# Antibody Fv design against a bacterial DUF7718 domain-containing protein

The binder covers the N-terminal strand of a bacterial DUF7718 domain-containing protein, along with parts of neighbouring strands and one face of a helix. This surface offers exposed backbone, charged side chains and hydrophobic patches. Every structure here, and every gain, loss or lack of change, is a computational estimate rather than a measurement.

Target sequence: MREIEYLVYLSPEMEDRLRVSALQEQGSILGFVVQYEAFLKGEWRPIVRYDTAHGFSHRDRIRPSGVMEKQPLFFDSYNLALTHASLDLKANWASYRDAYEQEMKE

Starting Fv: VH: EVQLVQSGGGLVQPGRSLRLSCTASGFTFSNHRMSWVRQAPGKGLEWVGFIRSKAYGSTTEYAASVKGRFTISRDDSKSIAYLQMNSLKTEDTAVYYCTRTFSGFDYWGQGTLVTVSS VL: DVVMTQSPLSLPVTPGEPASISCRSSQSPLQIIGLTGLDWYLQKPGQSPQLLIYLVSRRFSGVPDRFSGSGSGTDFTLKISRVEAEDVGVYYCMQSGDDDVDTFGPGTKVDIK

This is the structural model for those sequences.
């Protein structure tokens, strides 16, 4: 089994990153966490988290208040769910950040 | 600050046992895989094995050269990783490093010399 | 088993000039989602190894930008754009693409000529 554990920075300022954690065996993903984090007001804050907690894949949007908005995701495998999570966060992290920052002002 | 402070080591005869300790601070130890890497005098780095994080059952993997003789364990409550070395051979003579695994081997202990000699 | 090679094994350098080290893996260290488990480490004389580069090209925190990594497939390169005196030591590549085993290259000794 390969434990995959990385920080993958998304912006030149190094203030936006993915935290990638996964367990792989023989090409199959047994579980994962992929979390977009932003450095905001002096600390790293989790913004969006994809994971396989509770035996199924889901996305959590983590609001500045700490409230989590959970969305179940239905894929034929964790491999497809992890691929989706990686693509979504690499493409859309700035939009997620902007929404989070807007709520911080409210 | 992340720190890995090693202890144990010394001179032992072939066939004897020795346990190395690696005490971690500055991070949530139970969330990280811990690895052991050794370096024989004048030689390169050789991976010895690792112990996975608590979330992945703290399972272990070993290099072929030490499998069956060495055992890696962890005490998450004390933030200590251990390397139990049994049936030591002269070719096990090396400096042993513990290292944290996160985005590579990002933090290393100071190293502990083990000399196996008759 | 994955076999790692490095070239050259010894690299005399002049401060201020560029340096380049090659690493080859017998099989690609590609992990899932396009992550390639290929790292570079420096061991300065009398010191523990230190991480320079992970995931082929990503500099670890505090590593000067004169260090850069590149490569794909089975072939990888570490470059130092302008060698400094403190850059002397042994440089190791390492693969972590295998499910159960991490493998170091043999090392490249960089020294001032």
């Amino acid at each position: 089994m390969r434990e995959i554990e990385y920080l993958v920075y998304l912006s030149p300022e190094m203030e936006d990153r993915l935290r990638v954690s996964a367990l792989q065996e023989q090409g199959s993903i047994l579980g994962f966490v992929v979390q977009y984090e932003a450095f905001l007001k002096g600390e790293w804050r989790p913004i969006v988290r994809y994971d396989t907690a509770h035996g199924f894949s889901h996305r959590d949007r983590i609001r500045p208040s700490g409230v989590m908005e959970k969305q179940p995701l239905f894929f034929d495998s964790y491999n497809l769910a992890l691929t989706h999570a990686s693509l979504d966060l690499k493409a859309n992290w700035a939009s997620y950040r902007d929404a989070y920052e807007q709520e911080m002002k409210e | 600050e992340v720190q890995l402070v090693q202890s144990g080591g010394g001179l032992v005869q072939p066939g004897r046992s020795l346990r190395l300790s690696c005490t971690a601070s500055g991070f949530t130890f139970s969330n990280h895989r811990m690895s052991w890497v050794r370096q024989a005098p004048g030689k390169g780095l050789e991976w010895v094995g690792f112990i996975r994080s608590k979330a992945y059952g703290s399972t272990t993997e070993y290099a072929a050269s030490v499998k069956g003789r060495f055992t890696i364990s962890r005490d998450d409550s004390k933030s200590i990783a251990y390397l139990q070395m049994n049936s030591l051979k002269t070719e096990d003579t090396a400096v042993y490093y513990c290292t944290r695994t996160f985005s590579g081997f990002d933090y290393w202990g100071q190293g502990t010399l083990v000399t196996v000699s008759s | 088993d994955v076999v790692m090679t490095q070239s050259p094994l010894s690299l005399p350098v002049t401060p201020g000039e560029p340096a380049s080290i090659s690493c080859r893996s017998s099989q690609s260290p590609l992990q899932i989602i396009g992550l390639t488990g290929l790292d570079w480490y420096l061991q300065k004389p009398g010191q523990s190894p230190q991480l320079l580069i992970y995931l082929v090209s990503r500099r670890f925190s505090g590593v000067p930008d004169r260090f850069s990594g590149s490569g794909s497939g089975t072939d990888f390169t570490l470059k130092i754009s302008r060698v400094e005196a403190e850059d002397v030591g042994v440089y190791y590549c390492m693969q972590s693409g295998d499910d159960d085993v991490d493998t170091f290259g043999p090392g490249t000794k960089v020294d001032i000529k």

Numbering is sequential along each chain, not an antibody scheme. Binder residues are marked VH or VL, and unmarked residues belong to the target. The starting Fv is the first lead.

## 1. VH p.Arg33Gln + VL p.Asp100Asn

VH Arg33 in CDR-H1 rests on Glu3 and hydrogen-bonds to its backbone, close to the like-charged Arg2. VL Asp100 in CDR-L3 bonds to the Met1 backbone. The calculation strongly disfavors the pair. No reliable binding mode emerges, so contacts cannot explain the loss.

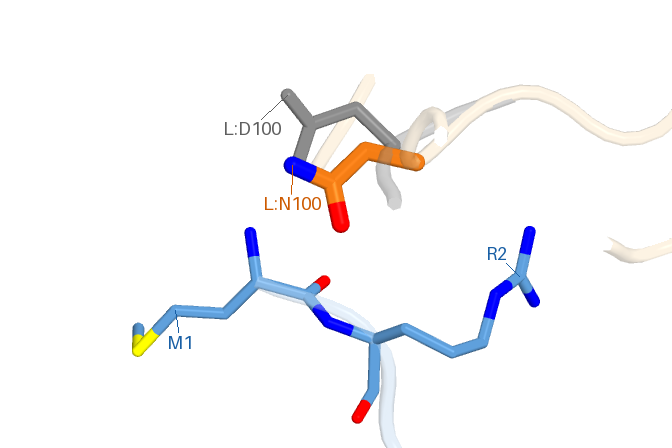
VL p.Asp100Asn laid onto the earlier pose beside Met1 and Arg2, with the old side chain gray, the new orange and the target blue. The close-ups each come from a single predicted structure, whose polar contacts are dashed; the text goes by what most predictions agree on, which may be fewer bonds.

## 2. VH p.Arg52Gly + VH p.Tyr56His

In CDR-H2, VH Arg52 touches Met1 and Glu3 and bonds to the Met1 backbone. VH Tyr56 lies against Glu3 and Leu23 and bonds to Ser21. The result is a large predicted loss. The docking becomes uncertain, perhaps because both replacements remove bulk around Glu3.

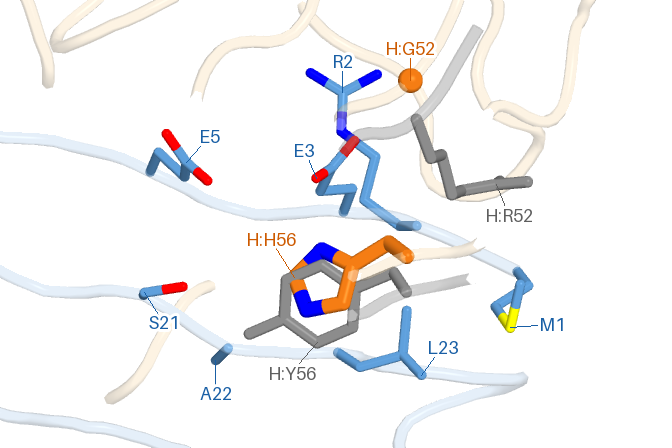
VH p.Arg52Gly + VH p.Tyr56His near Met1, Glu3, Ser21 and Leu23.

## 3. VH p.Tyr56Gly + VL p.Ile33Leu

VH Tyr56 covers Glu3 and Leu23, while VL Ile33 in CDR-L1 meets the helix at Leu82 and Ser86. This variant is predicted to be highly deleterious. The model finds no convincing placement. Removing the ring is the more drastic change, but the altered branching may also matter.

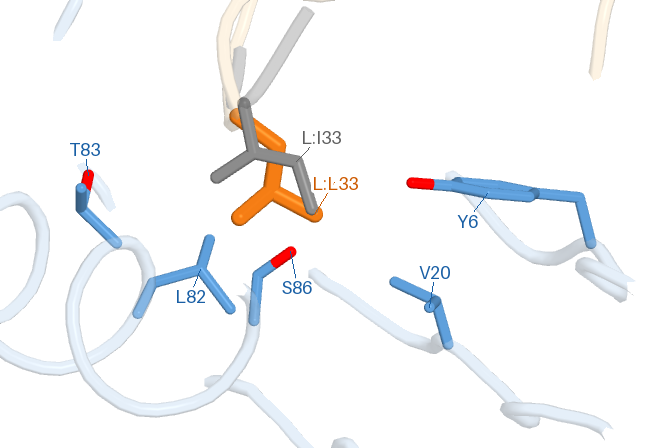
VL p.Ile33Leu facing Leu82, Thr83 and Ser86.

## 4. VL p.Asp99Val + VL p.Asp100Val

VL Asp99 contacts Met1 and Arg2, and VL Asp100 bonds to the Met1 backbone. Binding is predicted to be severely impaired. No dependable pose remains, possibly because valines are poor partners for the positively charged N-terminal region.

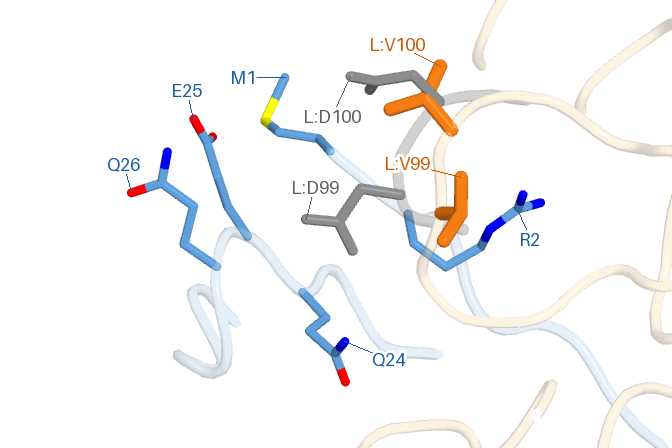
VL p.Asp99Val + VL p.Asp100Val laid onto the earlier pose near Met1, Arg2 and Gln26.

## 5. VH p.Tyr56Phe + VL p.Leu35Val

The first edit removes the VH Tyr56 hydroxyl near Ser21, and the second shortens VL Leu35, which leans on Tyr6. Together they are predicted to destabilize the complex greatly. The pose is unresolved, so the cause remains open.

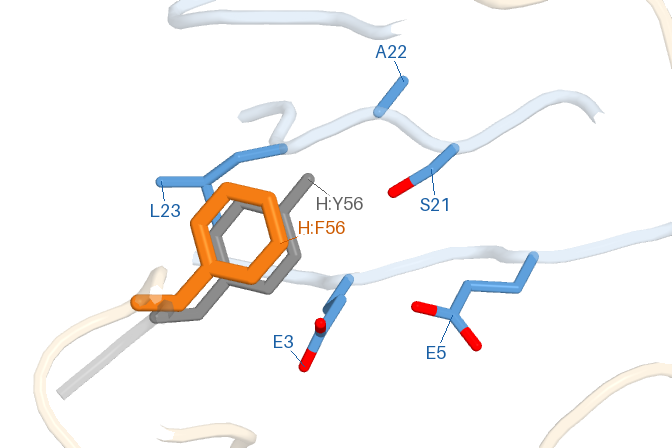
VH p.Tyr56Phe beside Glu3, Ser21 and Leu23.

## 6. VL p.Arg58Gln + VL p.Asp100Asn

VL Arg58 in CDR-L2 lies on Val8 and bonds to the Tyr9 backbone, and VL Asp100 bonds to the Met1 backbone. The calculation favors this variant, which becomes the current lead. Both amides keep these contacts, suggesting that neither site needs a charge. Elsewhere, VH Arg33 gains a salt bridge to Glu3 and VH Tyr56 loses its Ser21 bond.

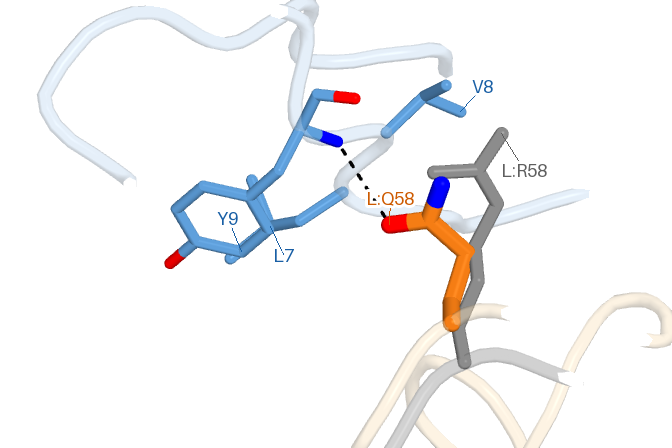
VL p.Arg58Gln alongside Leu7, Val8 and Tyr9.

## 7. VH p.Arg33Gln + VH p.Ala55Lys

VH Arg33 now pairs with Glu3 but remains near Arg2, while VH Ala55 makes no lasting contact. The edits are predicted to be beneficial, and both join the current lead. VH Gln33 only grazes Glu3, VH Lys55 brushes Ser21, and VH Ser53 gains a backbone bond to Glu3. Relief of repulsion from Arg2 may help. However, the lead now holds both edits of variant 1, so their effect appears to depend on context.

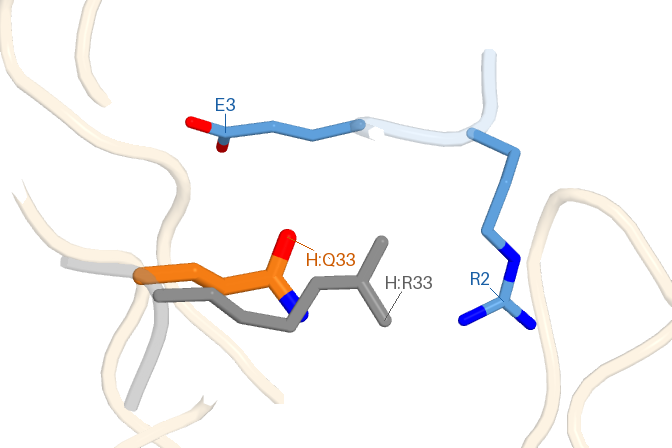
VH p.Arg33Gln next to Arg2 and Glu3.

## 8. VL p.Gln31Val + VL p.Ser96Asp

VL Gln31 lightly touches Arg2, Ile4, Tyr6 and Gln24, and the VL Ser96 backbone bonds to Arg2. A predicted loss follows. VL Val31 meets Ile4, and VL Asp96 adds a salt bridge to Arg2 and a bond to Tyr6. But backbone bonds from VL Ile32 to Gln24 and VL Asp98 to Arg2 disappear, so the new contacts may disturb the loops.

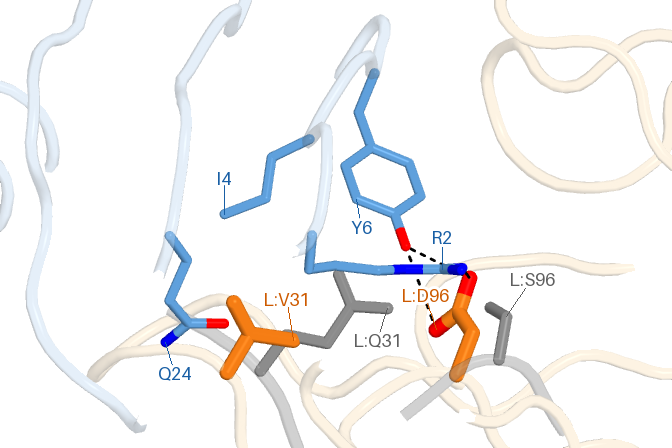
VL p.Gln31Val + VL p.Ser96Asp among Arg2, Ile4, Tyr6 and Gln24.

## 9. VH p.Phe102Ile + VL p.Leu35Met

VH Phe102 in CDR-H3 sits over Glu5 and Leu7, and VL Leu35 against Tyr6. The pair is predicted to impair binding. VH Ile102 retains both partners, but VL Met35 leaves Tyr6 and scarcely reaches Val8. Looser packing along the strand is a plausible cause.

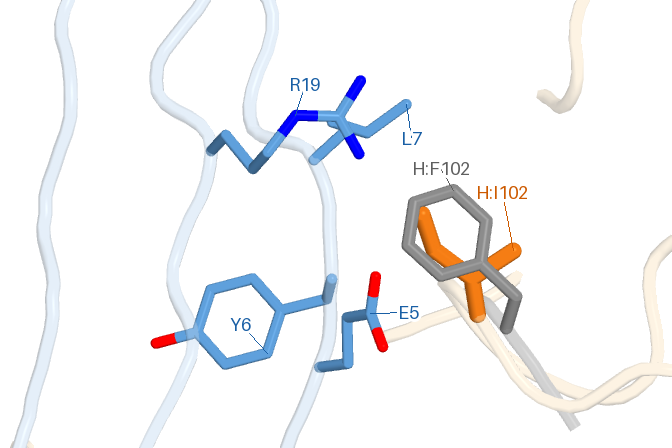
VH p.Phe102Ile by Glu5, Leu7 and Arg19.

## 10. VH p.Arg52His + VH p.Ser53Phe

VH Arg52 holds Met1, while VH Ser53 bonds to Glu3 through both backbone and side chain. The calculation heavily disfavors this combination. VH His52 shifts its bond from the Met1 backbone to that of Glu3, and VH Phe53 merely rests on Glu3. Covering a carboxylate while removing its polar partner is probably costly.

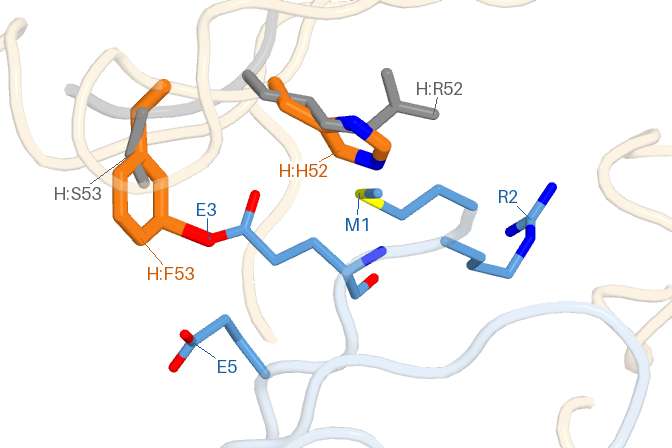
VH p.Arg52His + VH p.Ser53Phe around Met1, Arg2 and Glu3.

## 11. VH p.Ser103Thr + VL p.Tyr54Asp

VH Ser103 pairs backbone to backbone with Glu5. Both it and the framework residue VL Tyr54 touch Tyr6 and bond to the Leu7 backbone. The variant is predicted to destabilize the complex. VH Thr103 loses the Glu5 bond and VL Asp54 loses contact altogether, which likely weakens the grip on the strand edge.

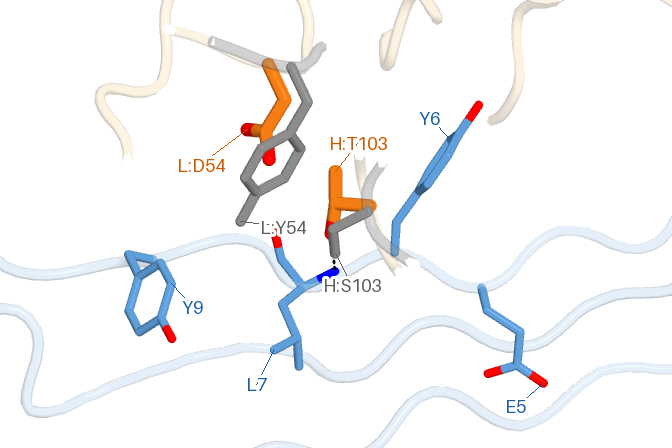
VH p.Ser103Thr + VL p.Tyr54Asp along Glu5, Tyr6 and Leu7.

## 12. VH p.Tyr56Arg + VH p.Phe102Trp

VH Tyr56 covers Glu3 and Leu23, and VH Phe102 covers Glu5 and Leu7. Replacing both brings a large predicted loss. All four contacts persist, and VH Arg56 adds a Glu3 salt bridge and a Ser21 bond. VL Ile32, however, releases Gln24's backbone-mediated bond and its Leu82 contact, hinting that the larger side chains shift the fit.

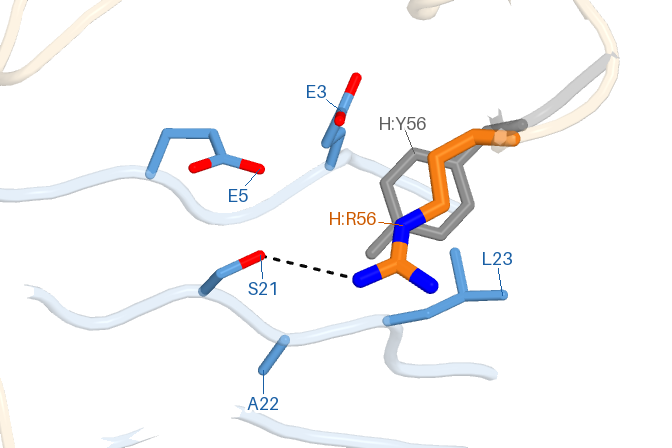
VH p.Tyr56Arg near Glu3, Ser21 and Leu23.

## 13. VH p.Phe102Gly + VL p.Leu55Ile

VH Phe102 lies across Glu5 and Leu7, and VL Leu55 in CDR-L2 touches Tyr6. These edits are predicted to be deleterious. VL Ile55 keeps its contact, whereas VH Gly102 hardly reaches Glu5 and leaves Leu7. The missing ring is the likelier cause.

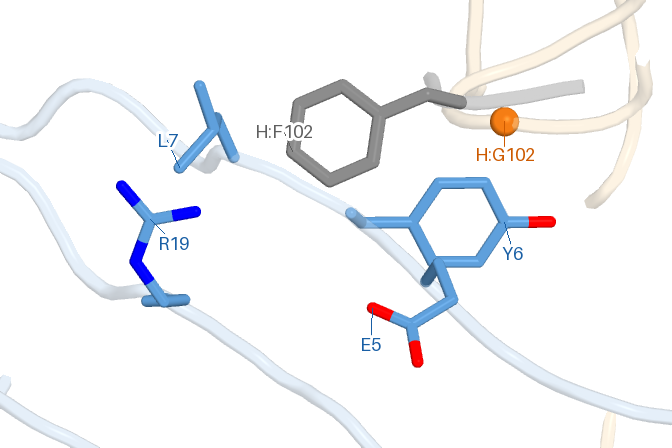
VH p.Phe102Gly opposite Glu5 and Leu7.

## 14. VL p.Leu55Ser + VL p.Gln58Leu

VL Leu55 contacts Tyr6, while VL Gln58 lies on Val8 and bonds to the Tyr9 backbone. The change is predicted to be neutral, and the current lead stays. Both new residues make only faint contact. VH Phe102 gains contact with Tyr6, which may compensate.

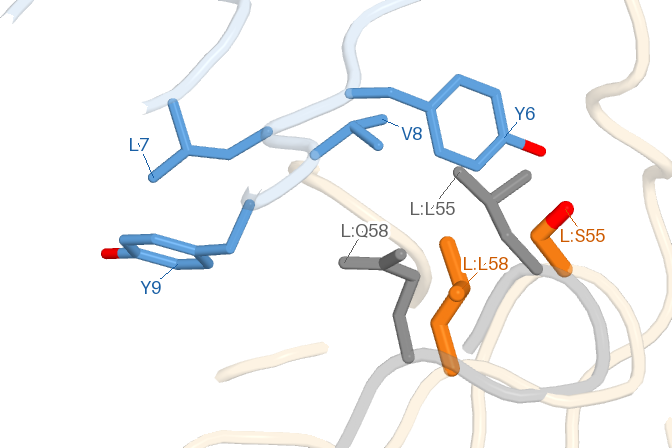
VL p.Leu55Ser + VL p.Gln58Leu beside Tyr6, Val8 and Tyr9.

## 15. VH p.Phe102Trp + VL p.Leu55Pro

VH Phe102 and VL Leu55 together cover Glu5, Tyr6 and Leu7. This variant is strongly disfavored by the calculation. No trustworthy pose is found. Proline could distort CDR-L2, and tryptophan may be too large.

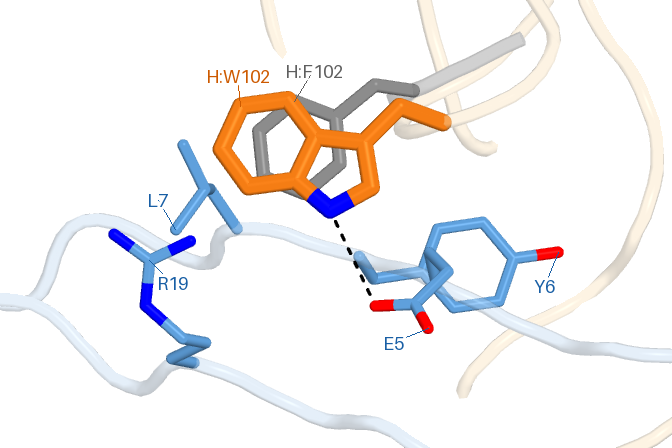
VH p.Phe102Trp near Glu5, Tyr6 and Leu7.

## 16. VH p.Ser53Arg + VL p.Ile32Lys

VH Ser53 bonds to Glu3, and VL Ile32 nestles among Ile4, Gln24, Ile29 and Leu82. Binding is predicted to be impaired. VH Arg53 forms salt bridges with Glu3 and Glu5, but VL Lys32 touches only Gln24 and Gly27. Abandoning the hydrophobic patch probably outweighs the added charge pairing.

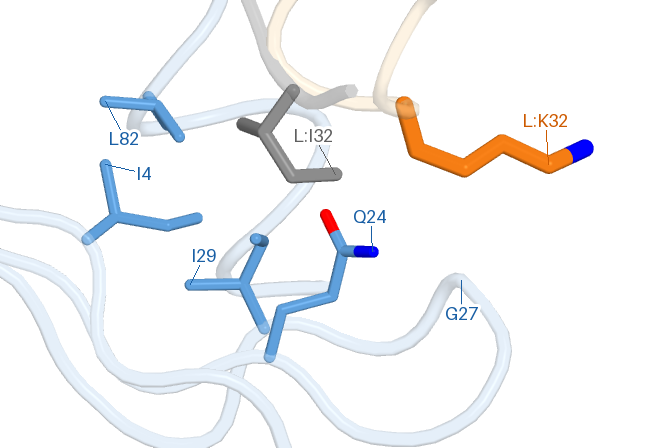
VL p.Ile32Lys with Ile4, Gln24, Gly27, Ile29 and Leu82.

## 17. VH p.Ser103Asn + VL p.Leu55Ile

VH Ser103 bonds to the Glu5 and Leu7 backbones and, like VL Leu55, touches Tyr6. The pair is predicted to stabilize the complex and becomes the current lead. VH Asn103 keeps both bonds but no longer rests on Tyr6, while VL Ile55 still does. The contacts do not explain the gain.

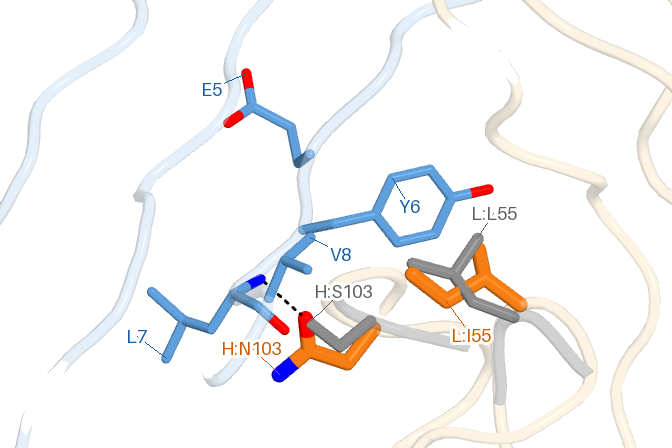
VH p.Ser103Asn + VL p.Leu55Ile along Glu5, Tyr6 and Leu7.

## 18. VH p.Ser53Asn + VH p.Tyr56Phe

VH Ser53 bonds to Glu3, and VH Tyr56 lies against Glu3 and Leu23. The predicted loss is large. VH Phe56 keeps its packing, and VH Asn53 bonds to Glu3 through its side chain only. The lost backbone bond may contribute, but seems too small a change to explain so much.

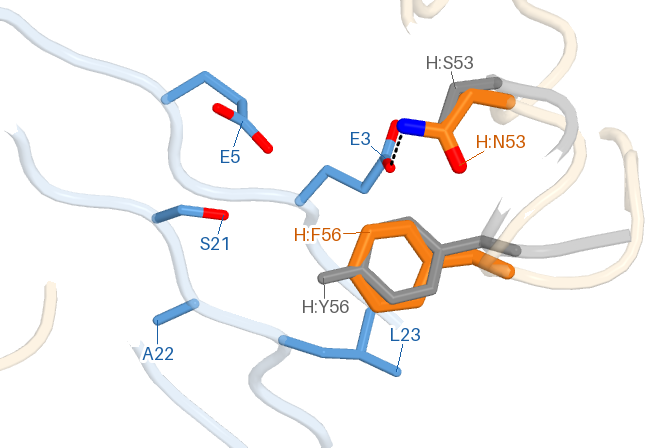
VH p.Ser53Asn + VH p.Tyr56Phe near Glu3, Ser21 and Leu23.

## The final design

The best design is variant 17, carrying VH p.Arg33Gln + p.Ala55Lys + p.Ser103Asn and VL p.Leu55Ile + p.Arg58Gln + p.Asp100Asn. The calculation strongly favors it over the start and models its interface with confidence.

Final Fv: VH: EVQLVQSGGGLVQPGRSLRLSCTASGFTFSNHQMSWVRQAPGKGLEWVGFIRSKKYGSTTEYAASVKGRFTISRDDSKSIAYLQMNSLKTEDTAVYYCTRTFNGFDYWGQGTLVTVSS VL: DVVMTQSPLSLPVTPGEPASISCRSSQSPLQIIGLTGLDWYLQKPGQSPQLLIYIVSQRFSGVPDRFSGSGSGTDFTLKISRVEAEDVGVYYCMQSGDDNVDTFGPGTKVDIK

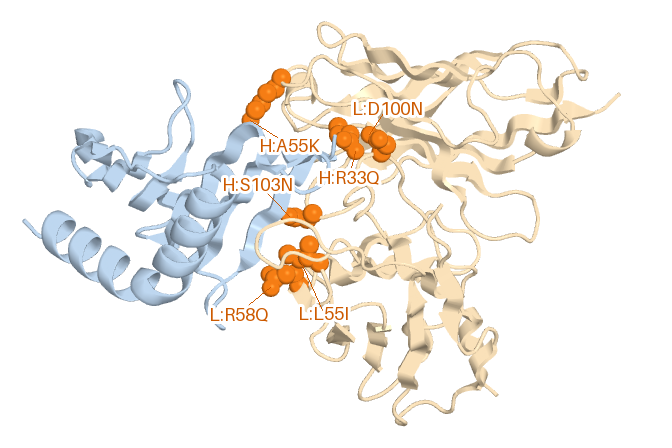
The final complex, with the target pale blue, the binder pale orange and side chains that differ from the start as orange spheres.

## What this target wants

Because the edits come in pairs, preferences at single positions are inferences.

The predictions favor polar partners for the exposed backbone of the first strand: VH Arg52 and VL Asn100 at Met1, VH Asn103 at Glu5 and Leu7, and VL Tyr54 at Leu7. CDR-L3 holds Arg2 through backbone bonds and a salt bridge from VL Asp102, while Glu3 suits the small, polar VH Ser53. Neutral glutamine is accepted at VH 33 and VL 58.

They also favor keeping the aromatic VH Tyr56 over Glu3 and Leu23, and VH Phe102 over Glu5 and Leu7. Branched hydrophobic side chains suit VL 32 and 33 at the Leu82 patch, and VL 35 and 55 at Tyr6, although the latter position seems more tolerant.

The calculations discourage resizing those aromatic residues, placing a charge in the hydrophobic patch, or making the CDR-L3 tip nonpolar. They also warn against adding salt bridges at the expense of existing packing and backbone bonds.